Designing a minibinder against a bacterial class I lanthipeptide

The target is a class I lanthipeptide from bacteria, shown whole or possibly as one domain: MKNYYVNKNAQSNGDHEVHTEDCKYLPISTNRKLLGEYSSCKPAVTEAKKTYSQSNGCETCCSDCHTS

The starting minibinder is: GKYKVEKLEEIGGKLSMRQKVKKSEIESLEEAFDEIYEEIIEKMKRMGLPTNWNAYLSEDGKALIMEDEKNKRTLLLFLEGDEFILININ

Predicted starting complex, target first:
């Protein structure tokens, strides 16, 4: 299990990206919100959508959940 | 805050900054990047510049990479000597 975070800043398409704690693209602490510990990105993205309805997995660390 | 951003400039469509700091007051480079990033964003707001940056550390932790996907601009923020330096890298 790993900690997951969501970026507080939206991309140009409105998406807030979800990352694992070890992602090379993990946002700095002021730009990220802790989602919790999960074994996969799907429950993490579901949790992120409680804050940002347009939440999406990072193409690099959450590829199974990346849709745009 | 602890860091003041006074001389953020745009020259030839490229952004740059040099900001003196007291190295003895830096306990964590990542924490310093968080703090100076917020001051840079405040200054960019006052200049009417885009402020929606994707900011993350370089792999060695010695630089902050700031990407603006919409405008396809990337900035690098790093400490050299007693100055934080911001440069455009694309």
């Amino acid at each position: 299990m790993k900690n997951y975070y969501v970026n507080k800043n939206a991309q140009s398409n409105g998406d807030h990206e979800v990352h694992t704690e070890d992602c090379k693209y993990l946002p700095i602490s002021t730009n990220r919100k802790l989602l919790g510990e999960y074994s996969s990105c799907k429950p993490a993205v579901t949790e992120a959508k409680k804050t940002y309805s347009q939440s999406n997995g990072c193409e690099t660390c959450c590829s199974d959940c990346h849709t745009s | 805050g602890k860091y003041k951003v006074e001389k953020l400039e745009e020259i030839g469509g490229k952004l740059s900054m040099r900001q003196k700091v007291k190295k003895s007051e830096i306990e964590s480079l990542e924490e310093a990047f968080d703090e100076i990033y917020e001051e840079i964003i405040e200054k960019m707001k006052r200049m009417g510049l885009p402020t929606n940056w994707n900011a993350y550390l370089s792999e060695d932790g010695k630089a902050l990479i700031m990407e603006d996907e919409k405008n396809k601009r990337t900035l690098l923020l790093f400490l050299e000597g007693d100055e934080f330096i911001l440069i455009n890298i694309n």

All structures and binding effects described here are inferred by computation, not measured.

What happens when Ala55Tyr is made in strand 3 of the starting binder? Predicted affinity decreases sharply. Ala55 forms a backbone-to-backbone hydrogen bond with target Ile28 and also rests against that residue. With tyrosine, no reliable bound structure emerges. A plausible inference is that the ring cannot fit where the two backbones come so close.

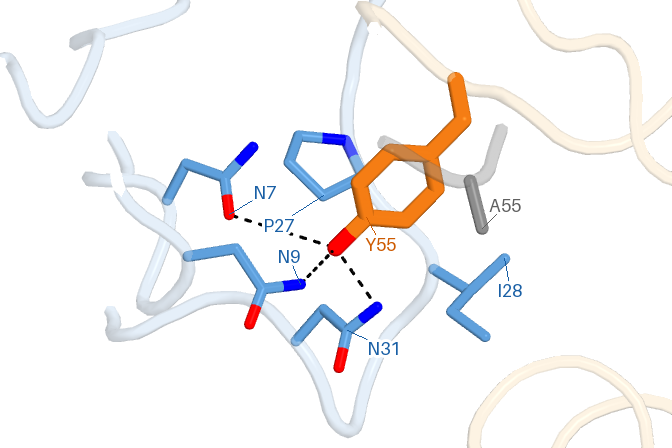
Ala55Tyr, with the old side chain in gray, the new one in orange, and target Asn7, Asn9, Pro27, Ile28 and Asn31 in blue. Dashes in these pictures mark polar contacts in a single prediction; some don't hold up in repeat predictions, and the text doesn't count them.

How does Ala55Val + Lys70Thr compare with the current lead, still the starting design? Predicted affinity decreases. Valine adds a branched side chain beside target Ile28, while threonine replaces a loop lysine that only grazes target Ser12. The candidate's placement is uncertain, and although crowding at position 55 is plausible, the two effects cannot be separated.

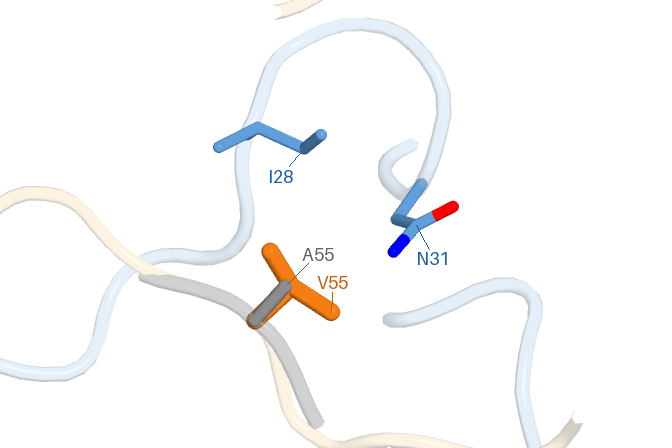
Ala55Val beside target Ile28 and Asn31.

What follows from Ala55Ser + Leu64Asp, in binder strands 3 and 4? There is a large decrease in predicted affinity. Both original residues lie against target Ile28, and the candidate has no dependable binding position. Serine is polar and aspartate is charged, so either could be a poor neighbor for isoleucine's hydrocarbon side chain.

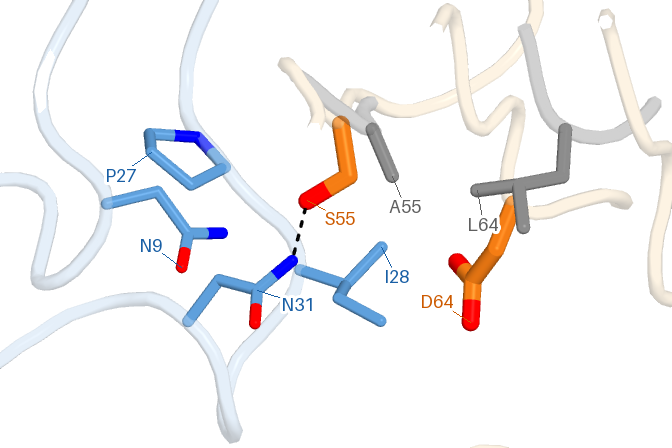
Ala55Ser + Leu64Asp with target Asn9, Pro27, Ile28 and Asn31.

How does the binder fare with Ala55His alone? Predicted affinity decreases steeply. The complex is too uncertain to assign histidine any contacts. Every candidate that replaces Ala55 has lost ground, which suggests that a small, nonpolar side chain suits the backbone pairing with target Ile28.

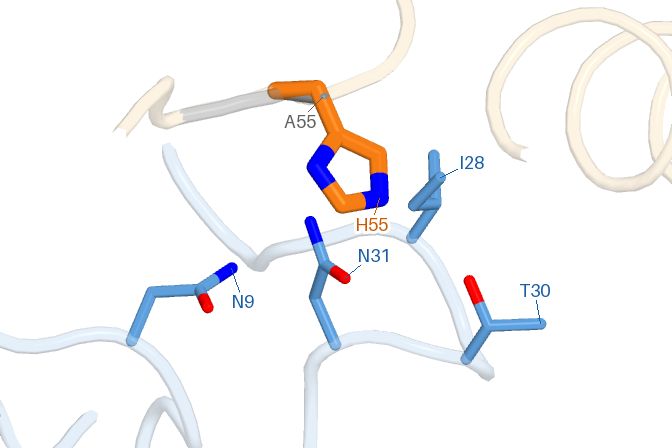
Ala55His, laid onto the earlier design's pose, with target Asn9, Ile28, Thr30 and Asn31.

What is the effect of Tyr56Leu + Glu69Asn, in strand 3 and a loop of the binder? The pair decreases predicted affinity. Tyr56 sits against target Tyr25, whereas Glu69 only brushes target Gln11 and Ser12. Losing contact between two aromatic residues could matter, but the new interface is unresolved and neither substitution is tested alone.

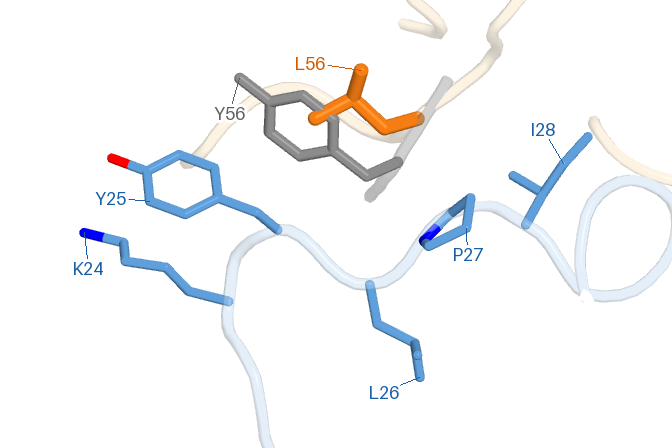
Tyr56Leu alongside the target stretch from Lys24 to Ile28.

What does Tyr37Gln do in the binder's helix 1? Predicted affinity decreases. Tyr37 leans on target Ile28, and the glutamine candidate cannot be placed with confidence. A flexible, polar amide probably covers isoleucine less well than a broad ring.

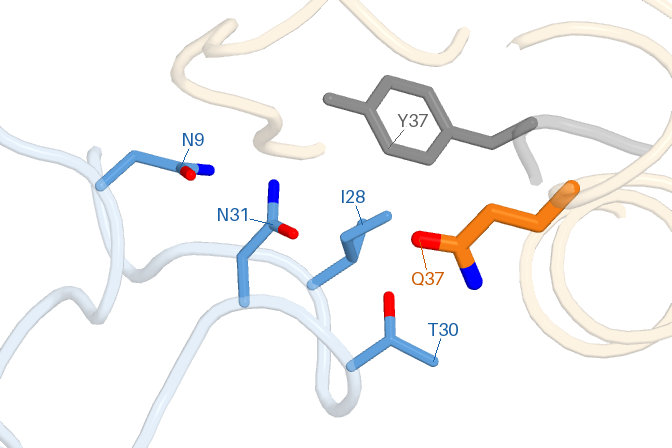
Tyr37Gln, superimposed on the earlier design's pose, with target Asn9, Ile28, Thr30 and Asn31.

What if Tyr56Gly removes a side chain from strand 3? The result is a decrease in predicted affinity. Glycine has no ring to offer target Tyr25, and its flexibility may also loosen the strand. No trustworthy complex is available to check either idea, but the missing ring is common to both the glycine and leucine candidates.

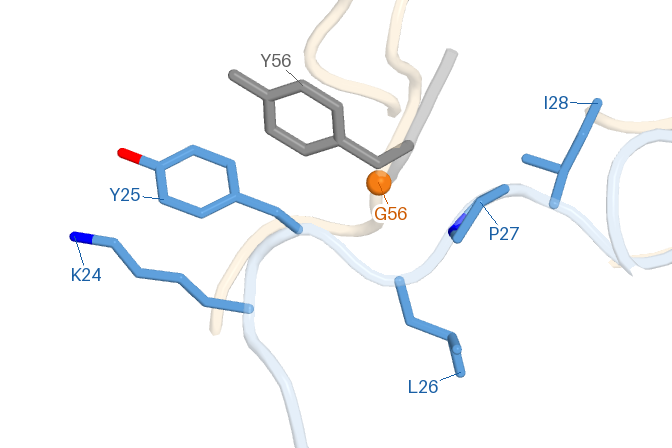
Tyr56Gly near target Lys24, Tyr25, Leu26, Pro27 and Ile28.

How does Tyr37Thr fare in helix 1? Predicted affinity decreases here too. The binding arrangement is uncertain, but threonine, like glutamine, lacks the ring that meets target Ile28. Together, these candidates suggest that binder position 37 benefits from a large aromatic surface.

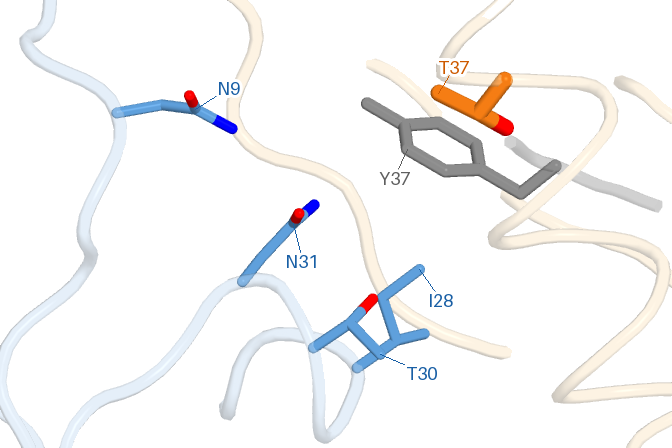
Tyr37Thr with target Asn9, Ile28, Thr30 and Asn31.

What comes of reversing a binder loop's charge with Glu69Arg? It decreases predicted affinity. Glu69 makes only glancing contact with target Gln11 and Ser12, and the arginine candidate yields no convincing bound structure. Such faint original contacts do not explain the loss.

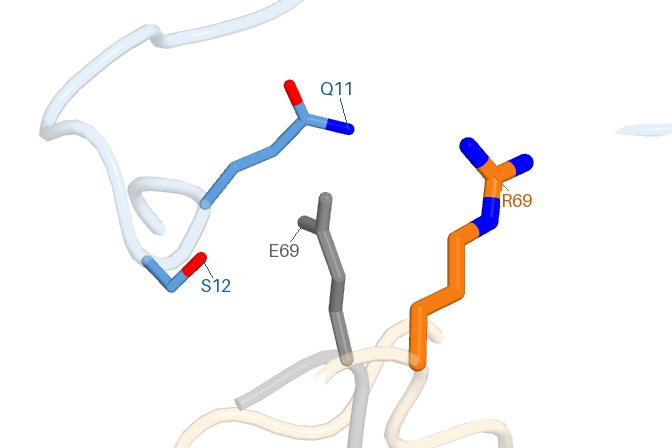
Glu69Arg near target Gln11 and Ser12.

How does Asp34Met, in helix 1, affect the binder? Predicted affinity decreases, so the starting design remains the current lead. Asp34 hydrogen-bonds to target Ser29 and rests against target Thr30. Methionine is unlikely to preserve that bond, and the complex is too poorly defined to show any compensating contact.

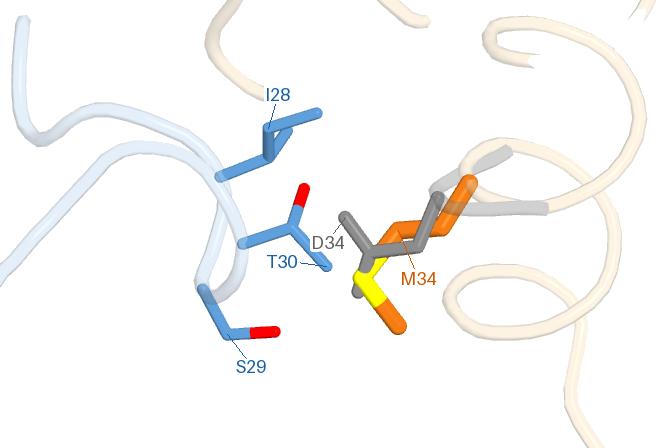
Asp34Met beside target Ile28, Ser29 and Thr30.

What happens with Asp34Val + Ile89Val, in helix 1 and a loop? Predicted affinity increases greatly, and both substitutions are carried forward in the current lead. Val34 gives up the hydrogen bond to target Ser29 but nestles against target Ile28 and Thr30. Target Thr30 also gains packing from binder Tyr37 and a hydrogen bond from binder Glu38. Position 89 has no lasting target contact before or after. The contacts suggest that compact, nonpolar valine lets the helix settle in a way that long methionine does not, although no candidate isolates either substitution's share of the gain.

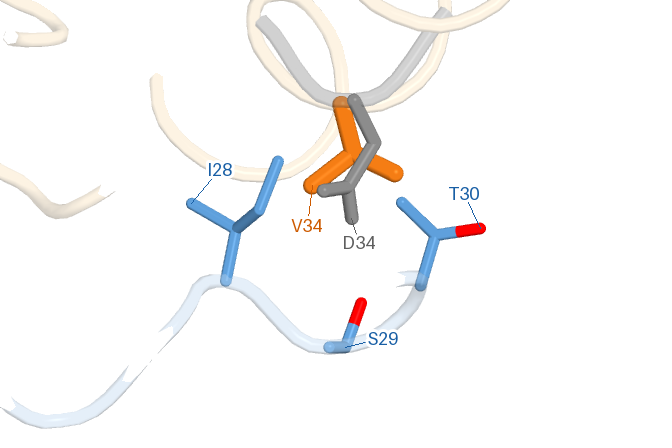
Asp34Val beside target Ile28, Ser29 and Thr30.

How does this lead respond to Trp53Leu + Leu64Phe, in a loop and strand 4? Predicted affinity decreases sharply. Binder Trp53 hydrogen-bonds through its backbone to target Asn9, while Leu64 now only skims target Ile28. The candidate has no reliable placement. Leucine could make the same backbone bond, so altered loop shape or crowding by phenylalanine may be involved, but the contacts cannot decide.

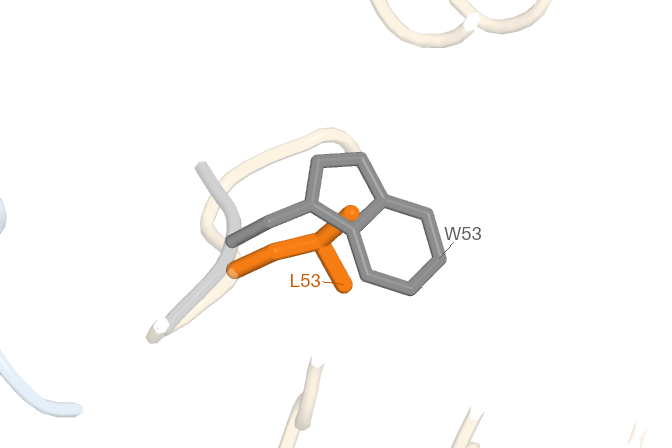
Trp53Leu, with no target residue close enough to be drawn.

What does Leu57Arg do in strand 3? Predicted affinity decreases. Leucine and arginine both make marginal contact with target Lys24, so the contacts offer no clear explanation. Placing a positive charge near that lysine may be unfavorable.

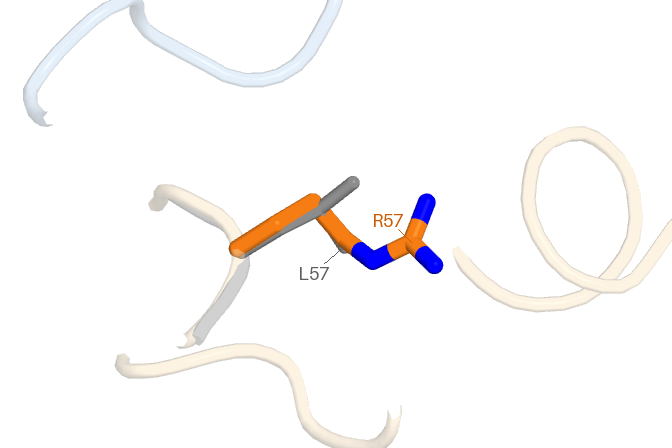
Leu57Arg, with no target residue near enough to appear.

What is the result of Glu69Lys in the binder loop? Predicted affinity decreases again. In the current lead, Glu69 lies against target Ser12 and hydrogen-bonds to both its backbone and its side chain. Lysine keeps no steady target contact, although binder Lys70 now meets Ser12. Glutamate can accept hydrogen bonds whereas lysine and arginine side chains donate them, which may help explain why both charge reversals fare worse.

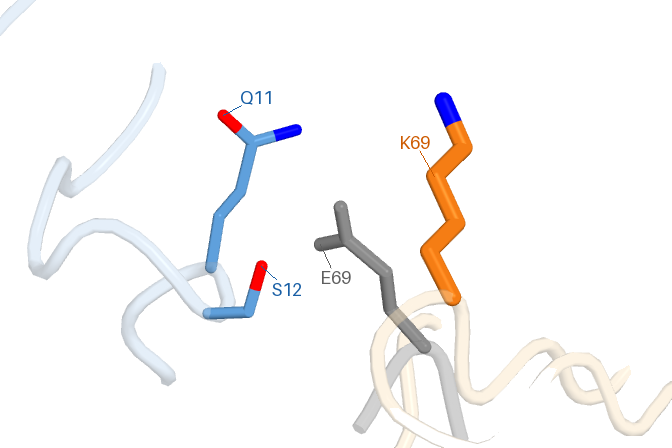
Glu69Lys near target Gln11 and Ser12.

How does Val34Ile + Asn52Ser, in helix 1 and a loop, compare? It brings a large decrease in predicted affinity. Ile34 still meets target Ile28 but no longer target Thr30, which also loses its packing with binder Tyr37 and Glu38. The shorter Ser52 loses asparagine's hydrogen bond to the backbone of target Ala10 and only grazes target Asn9 and Ala10. Two parts of the interface erode together, so either substitution could be responsible.

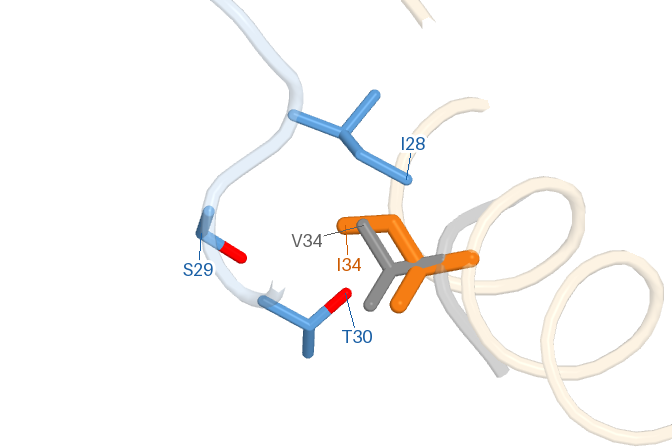
Val34Ile with target Ile28, Ser29 and Thr30.

What about Val34Met on its own? Predicted affinity decreases steeply. Valine fits against target Ile28 and Thr30, while methionine leaves the binder's position in doubt. Methionine has now fallen short of both aspartate and valine, suggesting that side-chain length and shape matter here and hydrophobicity alone is insufficient.

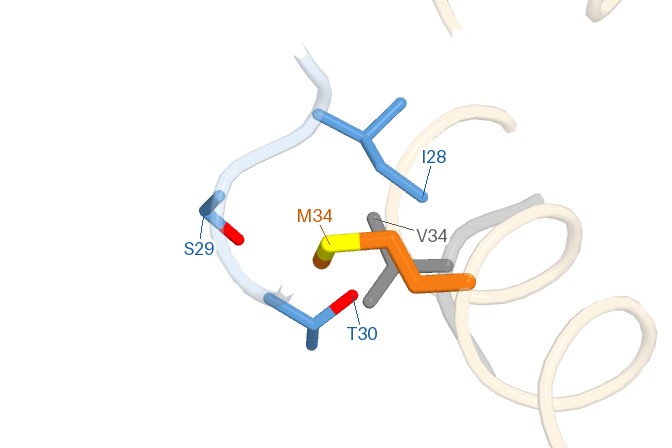
Val34Met with target Ile28, Ser29 and Thr30.

What does Leu57Tyr do in strand 3? Predicted affinity increases, and this candidate becomes the current lead. Leucine scarcely reaches target Lys24, whereas tyrosine lies against target Ile28. Binder Val34 loses its contact with target Thr30, and binder Ala55 stops packing against Ile28 while retaining its backbone bond. The uncharged ring apparently outweighs those losses by covering a nonpolar surface that neither leucine nor arginine engages.

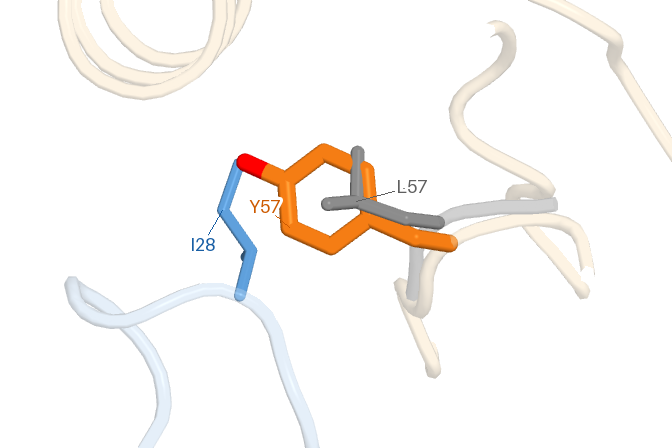
Leu57Tyr beside target Ile28.

With Tyr57 in place, how does Leu64Met fare in strand 4? Predicted affinity decreases greatly. Both side chains contact target Ile28, and binder Ala55 even regains its packing there. However, binder Val34 loses Ile28, and binder Tyr37 no longer rests against target Thr30 and Asn31. The longer, unbranched methionine may shift the fit at the expense of helix 1.

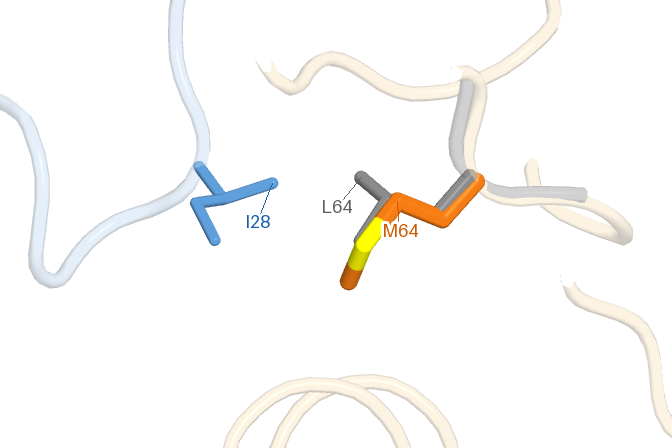
Leu64Met beside target Ile28.

What follows from Phe33Leu + Tyr56Arg, in helix 1 and strand 3? There is a sharp decrease in predicted affinity, and the current lead stands. Leu33 loses phenylalanine's faint contact with target Ile28, while Arg56 still lies against target Tyr25. Binder Ala55 regains packing with Ile28, but binder Tyr37 loses its packing with target Thr30 and Asn31 and its hydrogen bond to Asn31. The helix again appears less well seated, though the change cannot be assigned to one substitution.

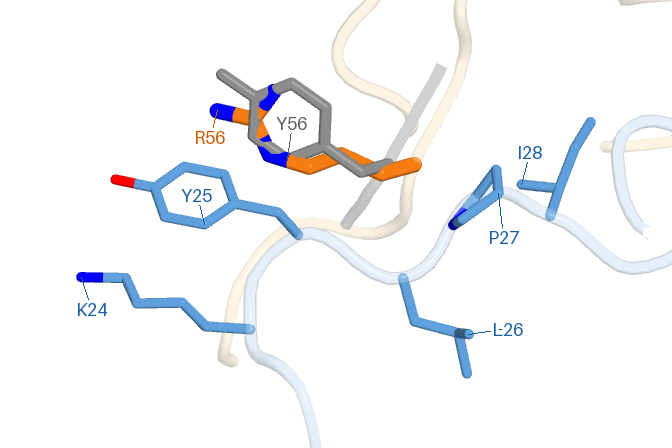
Tyr56Arg alongside the target stretch from Lys24 to Ile28.

The best design overall carries Asp34Val + Leu57Tyr + Ile89Val, with a confidently modelled interface and a large increase in predicted affinity over the start. Its sequence is: GKYKVEKLEEIGGKLSMRQKVKKSEIESLEEAFVEIYEEIIEKMKRMGLPTNWNAYYSEDGKALIMEDEKNKRTLLLFLEGDEFILINVN

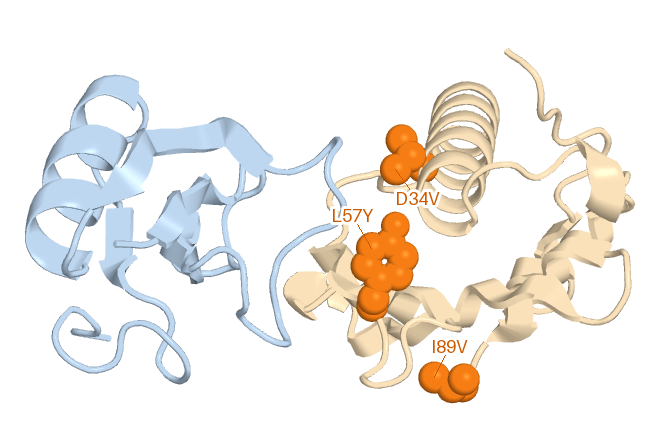
The whole final complex, with the target in pale blue, the binder in pale orange and the side chains that differ from the start as orange spheres.

The predictions favor a binder that surrounds target Ile28 with nonpolar surfaces of particular shapes: compact valine at 34, tyrosine rings at 37 and 57, and leucine at 64. A small alanine at 55 appears to suit the backbone hydrogen bond to that same target residue. Next to it, binder Tyr56 supplies an aromatic partner for target Tyr25.

Around this core, the predictions favor polar partners. Binder Tyr37 and Glu38 hydrogen-bond to target Asn31 and Thr30, respectively. Binder Asn54 bonds to target Asn7, binder Asn52 to the backbone of target Ala10, and binder Glu69 to target Ser12, while the backbone of binder Trp53 bonds to target Asn9 and Asn31.

On the binder, they disfavor larger side chains at 55, loss of the ring at 37 or 56, methionine at 34 or 64, and positive charge at 57 or 69. Even a substitution that keeps its own contact can decrease predicted affinity, so the favored designs also keep helix 1 seated against target Ile28, Thr30 and Asn31.